# Antibody Fv mutations against Annandia RnfABCDGE type electron transport complex subunit B

Target sequence: MNNKKKKKLRIYAWIDEKNCIGCNKCLKKCPNNAIVGSRGFLHTIINKNCIGCTLCISQCPTKCIDMYTKI

Starting Fv, numbered sequentially along each chain: VH: EVKLVESGGGLVQPGGSLTLSCATSGFDFYYLRMYWVRQTPEKRLEWVAYIRRLGIDKYYSDAVKGRFTISRDNAKNTLFLQMSRLKSEDTAVYYCARDNRRILDYWGQGTSVTVSS VL: DVVMTQTPLSLPVSLGDQASISCRSSQSVPDYKGNYYLHWYLQKPGQSPKLLIYKASNRLSGVPDRFSGSGSGTDFTLKISRVEAEDLGVYFCSQDLGKDSVTFGGGTKLEIK

Predicted starting complex, target first:
């Protein structure tokens, strides 16, 4: 049997920063501290901390958080 | 292997209706935004619509707004485009494409739609 | 509205020539890190567009190193150092605008003289 490891695609959140209003809701919801920023300023995702749980997406009032996979 | 396969194209009269499908495999379809992009007979590429992962938030070009409906069935990994009140200007090859953080990195082979009297 | 203008519309070459294709955007739209979501595609005859270069200068895995992308602001260039027969077709640039969707250039046909 070939024991070749199958590639697993990790899924990460990303923030479209031009539409981020700095509400801080996504940061407060993230269970793994992957989101950095402060109230009134744009927020960004630290990929190595993102577990792909999608919990932040529903918190965003401007709908500027979506998912991606590495190319 | 990422695969996208469009179907449902054909010849239709002006004012008619047609539904396109895009069957996907080889990636986690549920998580990604998806696009319909069309190529006119003049070979111009134009976005048509895109849809966020849950199928709730949908966006349309001005050329098709009010006439076309994008949707997705995440259980079947399938994207749809319902087209109504078709015009000759809608004649094109229609592609589905995967939107990966603002990069349309994989496209299907396309399905041809001809709107003619 | 962002307009993408490609030049030339047709680029006749001999095999082995260098080719250079220009894409101009009516406005500069970088992200907060200075990245441009400007991409290059090749559409070979009878095929759909295939991604070659993403974010101005990044080659997709499997794309030969004779392809290079460069540019910033409103001016972007795709270069092919030595054109091969498999490189022939129509090249499109695009710029992704986030929630404003994607805009495509008009295309450049690379063909044998």
């Amino acid at each position: 049997m070939n024991n070749k490891k199958k590639k697993k695609l990790r899924i990460y959140a990303w923030i479209d920063e031009k539409n981020c209003i700095g509400c801080n809701k996504c940061l407060k919801k993230c269970p793994n501290n992957a989101i950095v920023g402060s109230r009134g300023f744009l927020h960004t995702i630290i990929n190595k901390n993102c577990i792909g749980c999608t919990l932040c997406i529903s918190q965003c009032p401007t709908k500027c958080i979506d998912m991606y996979t590495k190319i | 292997e990422v695969k996208l396969v469009e179907s449902g194209g054909g010849l239709v009269q002006p004012g008619g209706s047609l539904t396109l499908s895009c069957a996907t495999s080889g990636f986690d379809f549920y998580y990604l935004r998806m696009y319909w992009v069309r190529q006119t007979p003049e070979k111009r590429l134009e976005w048509v619509a895109y849809i966020r992962r849950l199928g709730i938030d949908k966006y349309y070009s001005d050329a098709v707004k009010g006439r076309f409906t994008i949707s997705r069935d995440n259980a079947k990994n399938t994207l749809f485009l319902q087209m109504s009140r078709l015009k000759s200007e809608d004649t094109a090859v229609y592609y589905c494409a995967r939107d990966n953080r603002r990069i349309l990195d994989y496209w299907g082979q396309g399905t041809s739609v001809t709107v003619s009297s | 509205d962002v307009v993408m203008t490609q030049t030339p519309l047709s680029l006749p070459v001999s095999l082995g020539d260098q080719a250079s294709i220009s894409c101009r955007s009516s406005q500069s739209v970088p992200d907060y890190k200075g990245n441009y979501y400007l991409h290059w595609y090749l559409q070979k005859p009878g095929q759909s567009p295939k991604l070659l270069i993403y974010k101005a200068s990044n080659r997709l895995s499997g794309v030969p190193d004779r392809f290079s992308g460069s540019g910033s602001g409103t001016d972007f260039t795709l270069k092919i150092s030595r054109v091969e027969a498999e490189d022939l077709g129509v090249y499109f640039c695009s710029q992704d605008l986030g929630k404003d969707s994607v805009t495509f250039g008009g295309g450049t046909k690379l063909e044998i003289k």

All structures here were modeled, and every effect on binding is a prediction drawn from them, not a measurement.

## Round 1: heavy Asp28→Val, heavy Asp57→Trp, light Asp31→Arg

In the starting design, the initial incumbent, heavy Asp28 (CDR-H1) grazed target Leu9 and Ile11, heavy Asp57 (CDR-H2) formed a salt bridge with target Lys63, and light Asp31 (CDR-L1) lay near the like-charged target Glu17. With these mutations, predicted binding went down sharply.

Trp57 still lay against Lys63 but could not pair with its charge, while Val28 and Arg31 made no lasting contact. Heavy Arg33 also lost its salt bridge to target Asp66. The missing charge pairs may have been responsible.

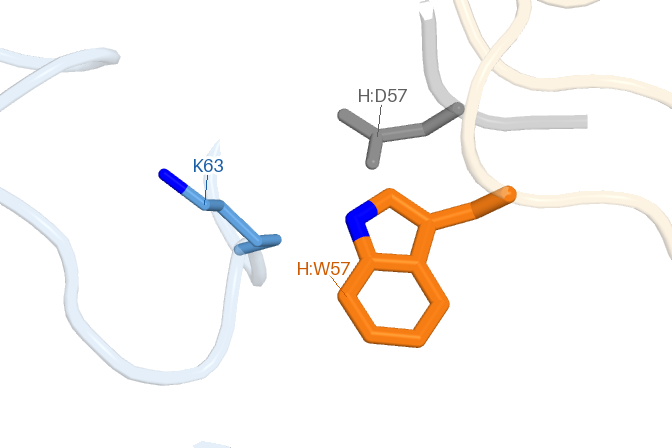
Heavy Asp57→Trp beside target Lys63, with the old side chain gray, the new one orange and target residues blue. Each close-up shows one of several predicted models, with close polar atoms joined by dashes; a bond that most other predictions lack is treated as absent in the text.

## Round 2: heavy Arg98→Gln, heavy Asp105→Phe, light Tyr54→Phe

In CDR-H3, heavy Arg98 and Asp105 only brushed target Thr69 and Ile71, respectively, while light Tyr54, a framework residue, rested against Ile71. The variant's modeled binding was down relative to the incumbent.

Gln98 remained marginal. Phe105 packed against Ile71, but light Phe54 and heavy Ile103 lost hold of it, suggesting that the new ring displaced existing contacts.

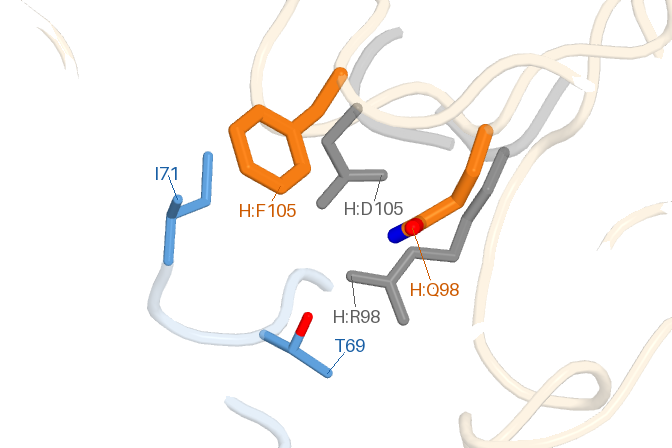
Heavy Asp105→Phe and Arg98→Gln with target Thr69 and Ile71.

## Round 3: heavy Arg52→Trp

Heavy Arg52 (CDR-H2) lay along target Lys63, hydrogen-bonded to the Ile65 backbone and formed a salt bridge with Asp66. In terms of predicted binding, tryptophan made the binder far inferior to the incumbent.

The variant could not be placed reliably on the target. A bulky, neutral ring presumably could not replace arginine's charge and reach at this polar site.

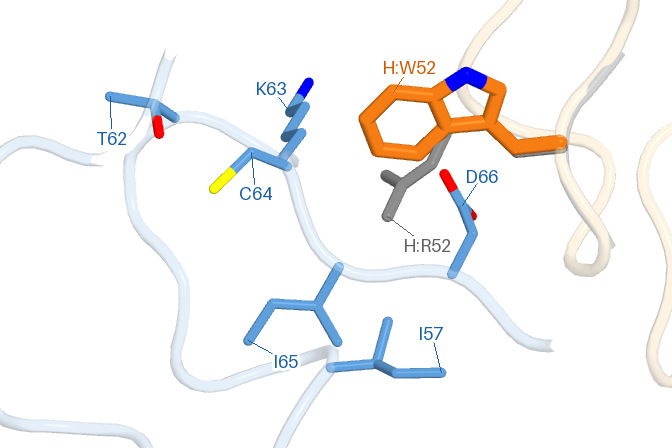
Heavy Arg52→Trp, overlaid on the earlier design's pose, with target Ile57 and Thr62 through Asp66.

## Round 4: heavy Arg52→Lys

This mutation kept the positive charge with which heavy Arg52 engaged target Asp66. With lysine in place, the binder was expected to bind worse.

Lys52 retained the salt bridge but hydrogen-bonded to the backbone of target Lys63 instead of Ile65, and no longer packed along Lys63. Charge alone seemed insufficient, perhaps because arginine's broad guanidinium group spans Asp66 and the Ile65 backbone more readily.

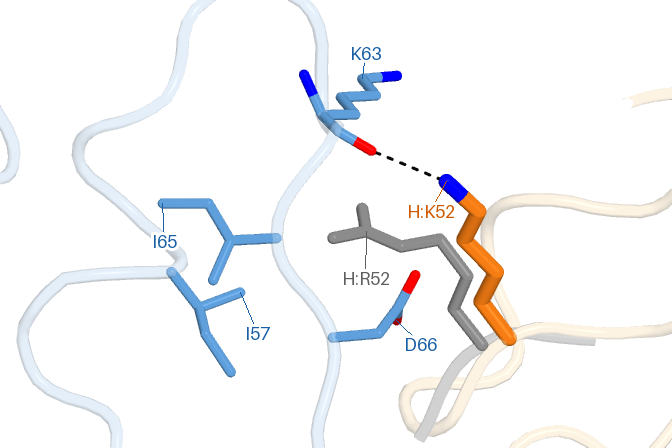
Heavy Arg52→Lys with target Ile57, Lys63, Ile65 and Asp66.

## Round 5: heavy Asn100→Leu, heavy Arg101→Ile, light Lys99→Pro

In CDR-H3, heavy Asn100 hydrogen-bonded to the target Thr69 backbone, and heavy Arg101 lay against target Trp14 and Tyr68, hydrogen-bonding to the latter. Light Lys99 (CDR-L3) contacted target Asn19 and bonded to the Thr62 backbone. All told, the variant was predicted to bind much more weakly.

No dependable complex emerged. Each mutation removed a hydrogen-bonding side chain, a plausible cost, but their effects could not be separated.

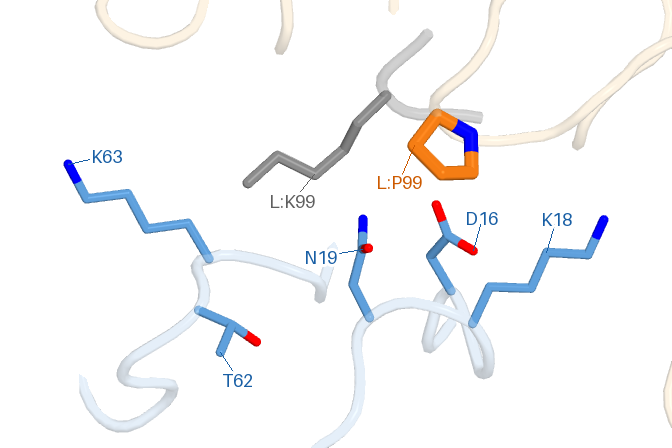
Light Lys99→Pro with target Asp16, Lys18, Asn19, Thr62 and Lys63.

## Round 6: heavy Arg98→Gln

Heavy Arg98, which only skimmed target Thr69, was now changed alone. The mutation severely compromised predicted affinity.

The binding mode became uncertain, which so slight a contact did not explain. Arg98 may support the shape of CDR-H3, although the same mutation was less damaging alongside the others in round 2.

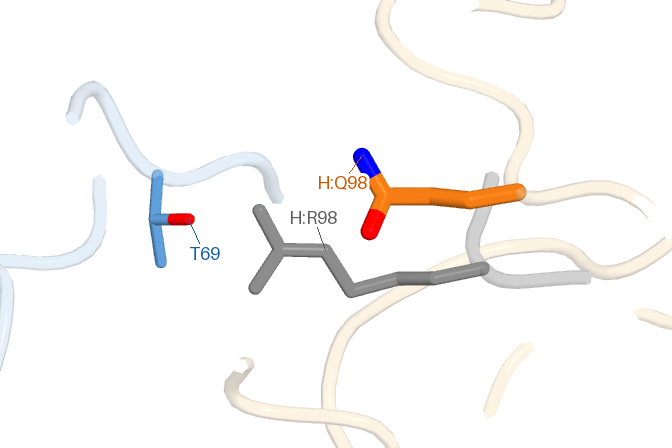
Heavy Arg98→Gln beside target Thr69.

## Round 7: heavy Tyr31→Met, heavy Arg101→Leu, light Asp31→Asn

Heavy Tyr31 (CDR-H1) covered target Ile11, Thr54 and Met67, heavy Arg101 engaged target Trp14 and Tyr68, and light Asp31 sat near target Glu17. Computed binding went down.

Met31 no longer reached Met67, Leu101 kept the packing without the Tyr68 hydrogen bond, and Asn31 had no stable partner. Heavy Arg53 also lost its bond to Thr54 and its contact with target Ile57. Any relief of repulsion near Glu17 was apparently outweighed.

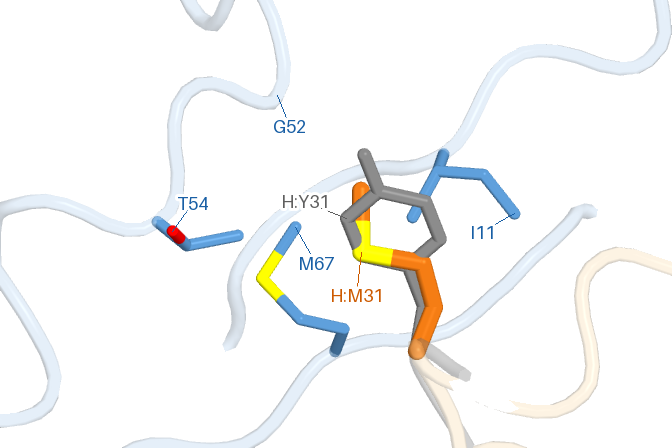
Heavy Tyr31→Met with target Ile11, Gly52, Thr54 and Met67.

## Round 8: heavy Tyr31→Met, heavy Arg98→Val, light Lys99→His

Heavy Tyr31 lay on the patch around target Ile11, heavy Arg98 was at the edge of target Thr69, and light Lys99 reached the target Thr62 backbone. Predicted binding was far down against the incumbent.

The model found no convincing placement. Given round 6, losing Arg98 may have contributed, as may the shorter reach of histidine.

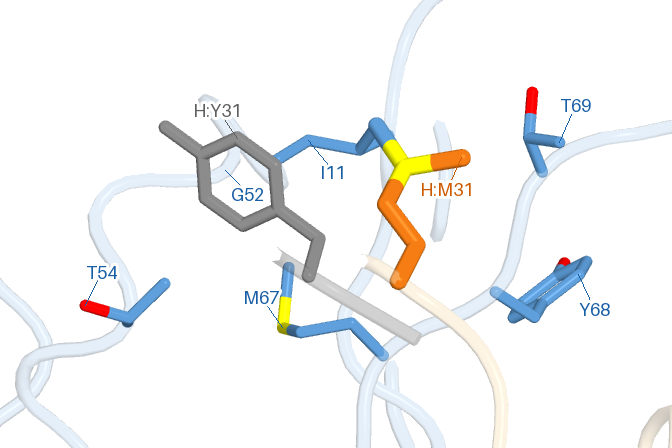
Heavy Tyr31→Met with target Ile11, Gly52, Thr54, Met67, Tyr68 and Thr69.

## Round 9: heavy Arg101→Gly, light Lys99→Gly, light Asp100→Asn

Heavy Arg101 contacted target Trp14 and Tyr68, light Lys99 contacted target Asn19 and Thr62, and light Asp100 formed a salt bridge with target Lys18. For binding, these mutations presumably made the binder inferior to the incumbent.

Gly101 only grazed the aromatic residues and Met67. Gly99 gained a backbone hydrogen bond to target Asp16, which Asn100 just brushed. That bond probably could not repay the lost packing and salt bridge.

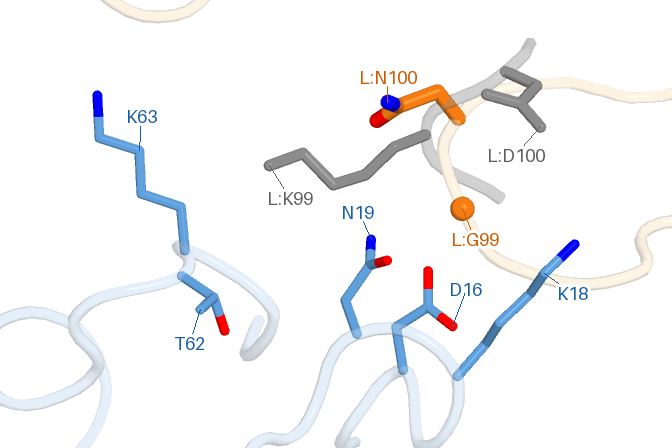
Light Lys99→Gly and Asp100→Asn with target Asp16, Lys18, Asn19, Thr62 and Lys63.

## Round 10: heavy Leu32→Trp, heavy Arg33→Lys, light Tyr32→Phe

In CDR-H1, heavy Leu32 touched target Tyr68, and heavy Arg33 lay against target Trp14 while pairing with Asp66. Light Tyr32 (CDR-L1) contacted target Glu17 and Leu42, hydrogen-bonding to Thr44 and, through backbone, to Glu17. With these mutations, the binder was expected to bind better, and all were carried forward in the new incumbent.

Trp32 spread across target Ile11, Tyr68 and Thr69, and heavy Asn100 gained contact with Tyr68. Lys33 kept the salt bridge but left Trp14. Phe32 lost the hydrogen bonds while adding contact with target Lys18. Heavy Arg53 lost its bond to target Thr54 and its contact with Ile57. Broader nonpolar burial plausibly outweighed the losses, though no mutation could be credited alone.

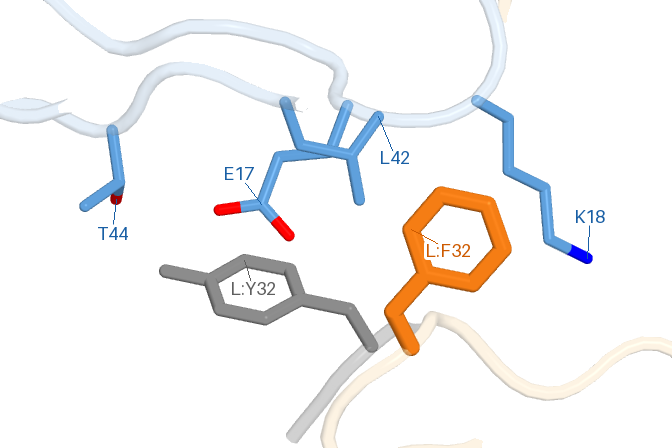
Light Tyr32→Phe with target Glu17, Lys18, Leu42 and Thr44.

## Round 11: heavy Arg52→Tyr, heavy Asn100→Gly, heavy Arg101→Asn

Heavy Arg52 still held target Ile65 and Asp66, while heavy Asn100 and Arg101 together engaged target Trp14, Tyr68 and Thr69. Overall, the variant was modeled as binding far more weakly than the new incumbent.

Its position on the target was unresolved. Removing Arg52 may have sufficed, and the shortened CDR-H3 side chains could have added to the loss.

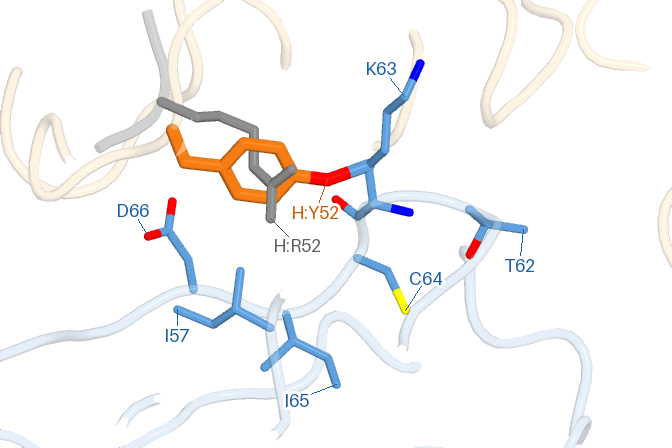
Heavy Arg52→Tyr with target Ile57 and Thr62 through Asp66.

## Round 12: light Lys99→Pro

In the incumbent, light Lys99 lay against target Asn19 and Lys63 and hydrogen-bonded to the Thr62 backbone. The mutation greatly reduced expected affinity.

No trustworthy complex was obtained, so this part of round 5 was damaging by itself, at least in the new background. Proline cannot donate the hydrogen bond and may also have distorted CDR-L3.

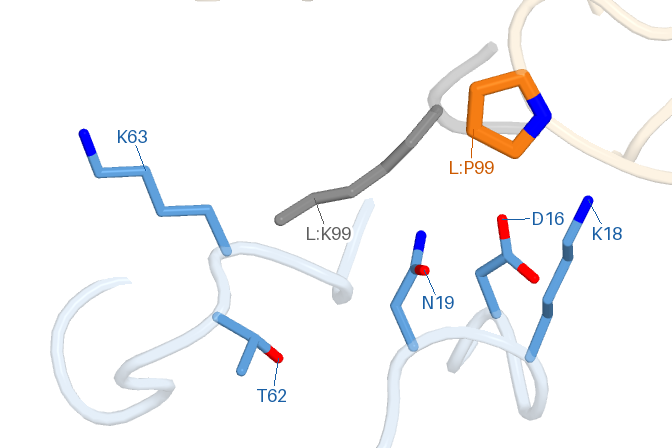
Light Lys99→Pro with target Asp16, Lys18, Asn19, Thr62 and Lys63.

## Round 13: heavy Arg52→Met

Methionine offered a long, flexible, uncharged side chain where heavy Arg52 met target Lys63, Ile65 and Asp66. Predicted binding fell steeply.

The variant had no well-defined binding mode. Together with the tryptophan and lysine results, this suggested that positive charge mattered most here, with arginine's geometry adding to it.

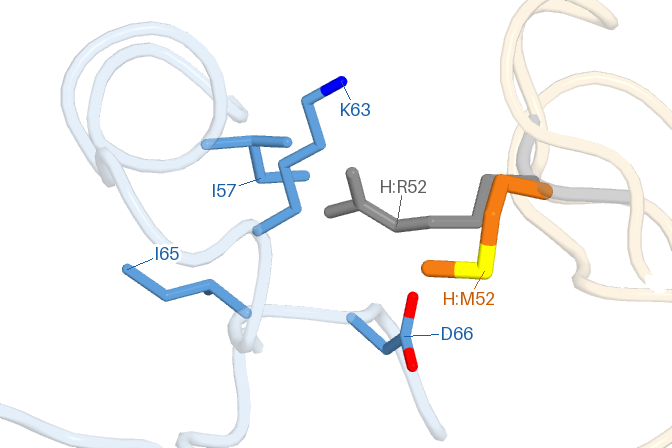
Heavy Arg52→Met with target Ile57, Lys63, Ile65 and Asp66.

## Round 14: heavy Arg53→Leu

Heavy Arg53 (CDR-H2) had been left resting on target Thr54 without a hydrogen bond. With leucine, computed binding was up relative to the incumbent, and the mutation was carried forward.

Leu53 packed against both Thr54 and target Ile57, although heavy Arg102 lost a salt bridge to target Asp16 present in the incumbent. A compact hydrophobic side chain probably suited this largely nonpolar surface better than an unpaired charge.

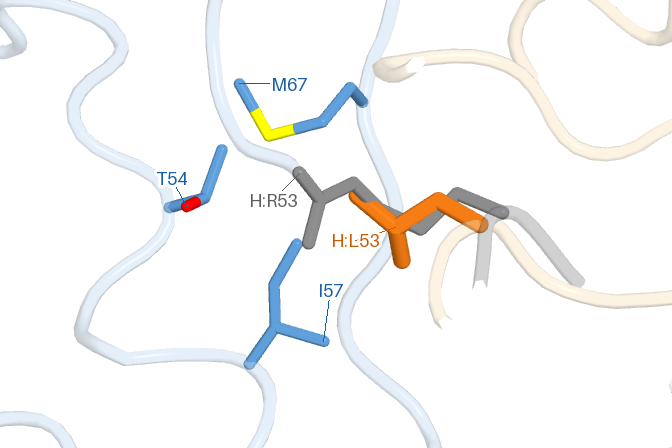
Heavy Arg53→Leu with target Thr54, Ile57 and Met67.

## Round 15: heavy Tyr59→Asp, heavy Asn100→Leu, light Phe32→Leu

Heavy Tyr59 (CDR-H2) lightly touched target Lys63, heavy Asn100 contacted target Tyr68 and bonded to the Thr69 backbone, and light Phe32 covered target Glu17, Lys18 and Leu42. In predicted binding, the variant was greatly inferior to the incumbent.

It could not be positioned with confidence. Losing the Asn100 hydrogen bond or the aromatic rings may have been responsible.

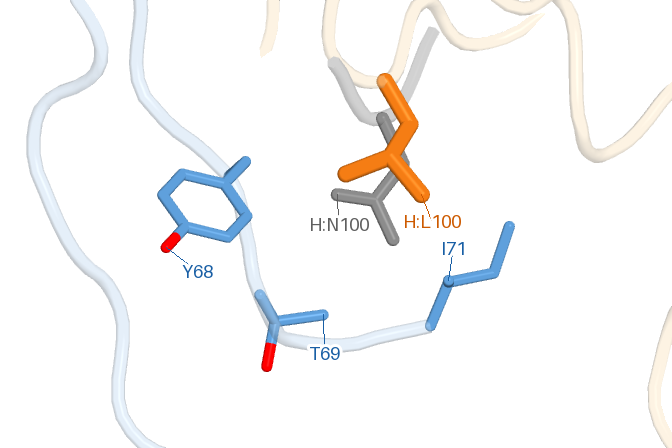
Heavy Asn100→Leu with target Tyr68, Thr69 and Ile71.

## Round 16: heavy Arg101→Tyr

Heavy Arg101 lay against target Trp14 and Tyr68 and hydrogen-bonded to Tyr68. With tyrosine there, the binder was predicted to bind worse.

Tyr101 kept the packing but lost the hydrogen bond, as leucine had in round 7, and a new salt bridge between light Lys33 and target Glu17 did not compensate. Arginine probably offered both that bond and a favorable charge against the aromatic rings.

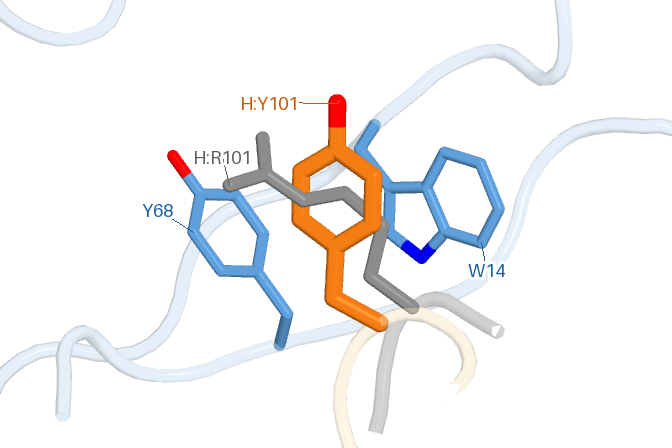
Heavy Arg101→Tyr with target Trp14 and Tyr68.

## The best design

The round 14 variant was the best overall, carrying heavy Leu32→Trp, Arg33→Lys and Arg53→Leu with light Tyr32→Phe. Its interface was modeled with confidence, and it was predicted to bind far better than the starting design.

Final sequence: VH: EVKLVESGGGLVQPGGSLTLSCATSGFDFYYWKMYWVRQTPEKRLEWVAYIRLLGIDKYYSDAVKGRFTISRDNAKNTLFLQMSRLKSEDTAVYYCARDNRRILDYWGQGTSVTVSS VL: DVVMTQTPLSLPVSLGDQASISCRSSQSVPDFKGNYYLHWYLQKPGQSPKLLIYKASNRLSGVPDRFSGSGSGTDFTLKISRVEAEDLGVYFCSQDLGKDSVTFGGGTKLEIK

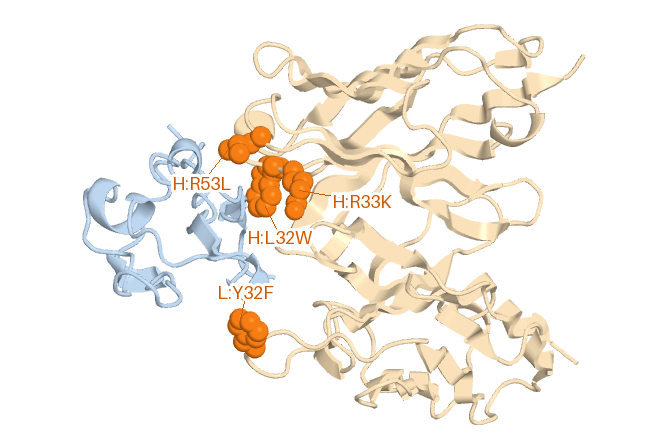
The final complex, with the target pale blue, the binder pale orange and side chains that differ from the start as orange spheres.

## What the predictions favored

The predictions favored charged and hydrogen-bonding side chains against target Thr62 through Asp66. Heavy position 52 needed arginine and light position 99 fared best with lysine, while heavy Lys33 and Asp57 paired with target Asp66 and Lys63. In CDR-H3, heavy Arg101 suited target Trp14 and Tyr68, and heavy Asn100 bonded to the Thr69 backbone.

Around these anchors, the favored side chains were aromatic or hydrophobic: heavy Tyr31 and Trp32 over the target Ile11 patch, heavy Leu53 on target Thr54 and Ile57, light Phe32 near target Leu42, and heavy Ile103 and light Tyr54 on target Ile71. Of these, only Leu53 was tested alone.

The predictions argued against replacing heavy Arg52 even with lysine, trading heavy Arg101 for packing alone, placing proline at light 99, or treating heavy Arg98 as dispensable because it made so little contact.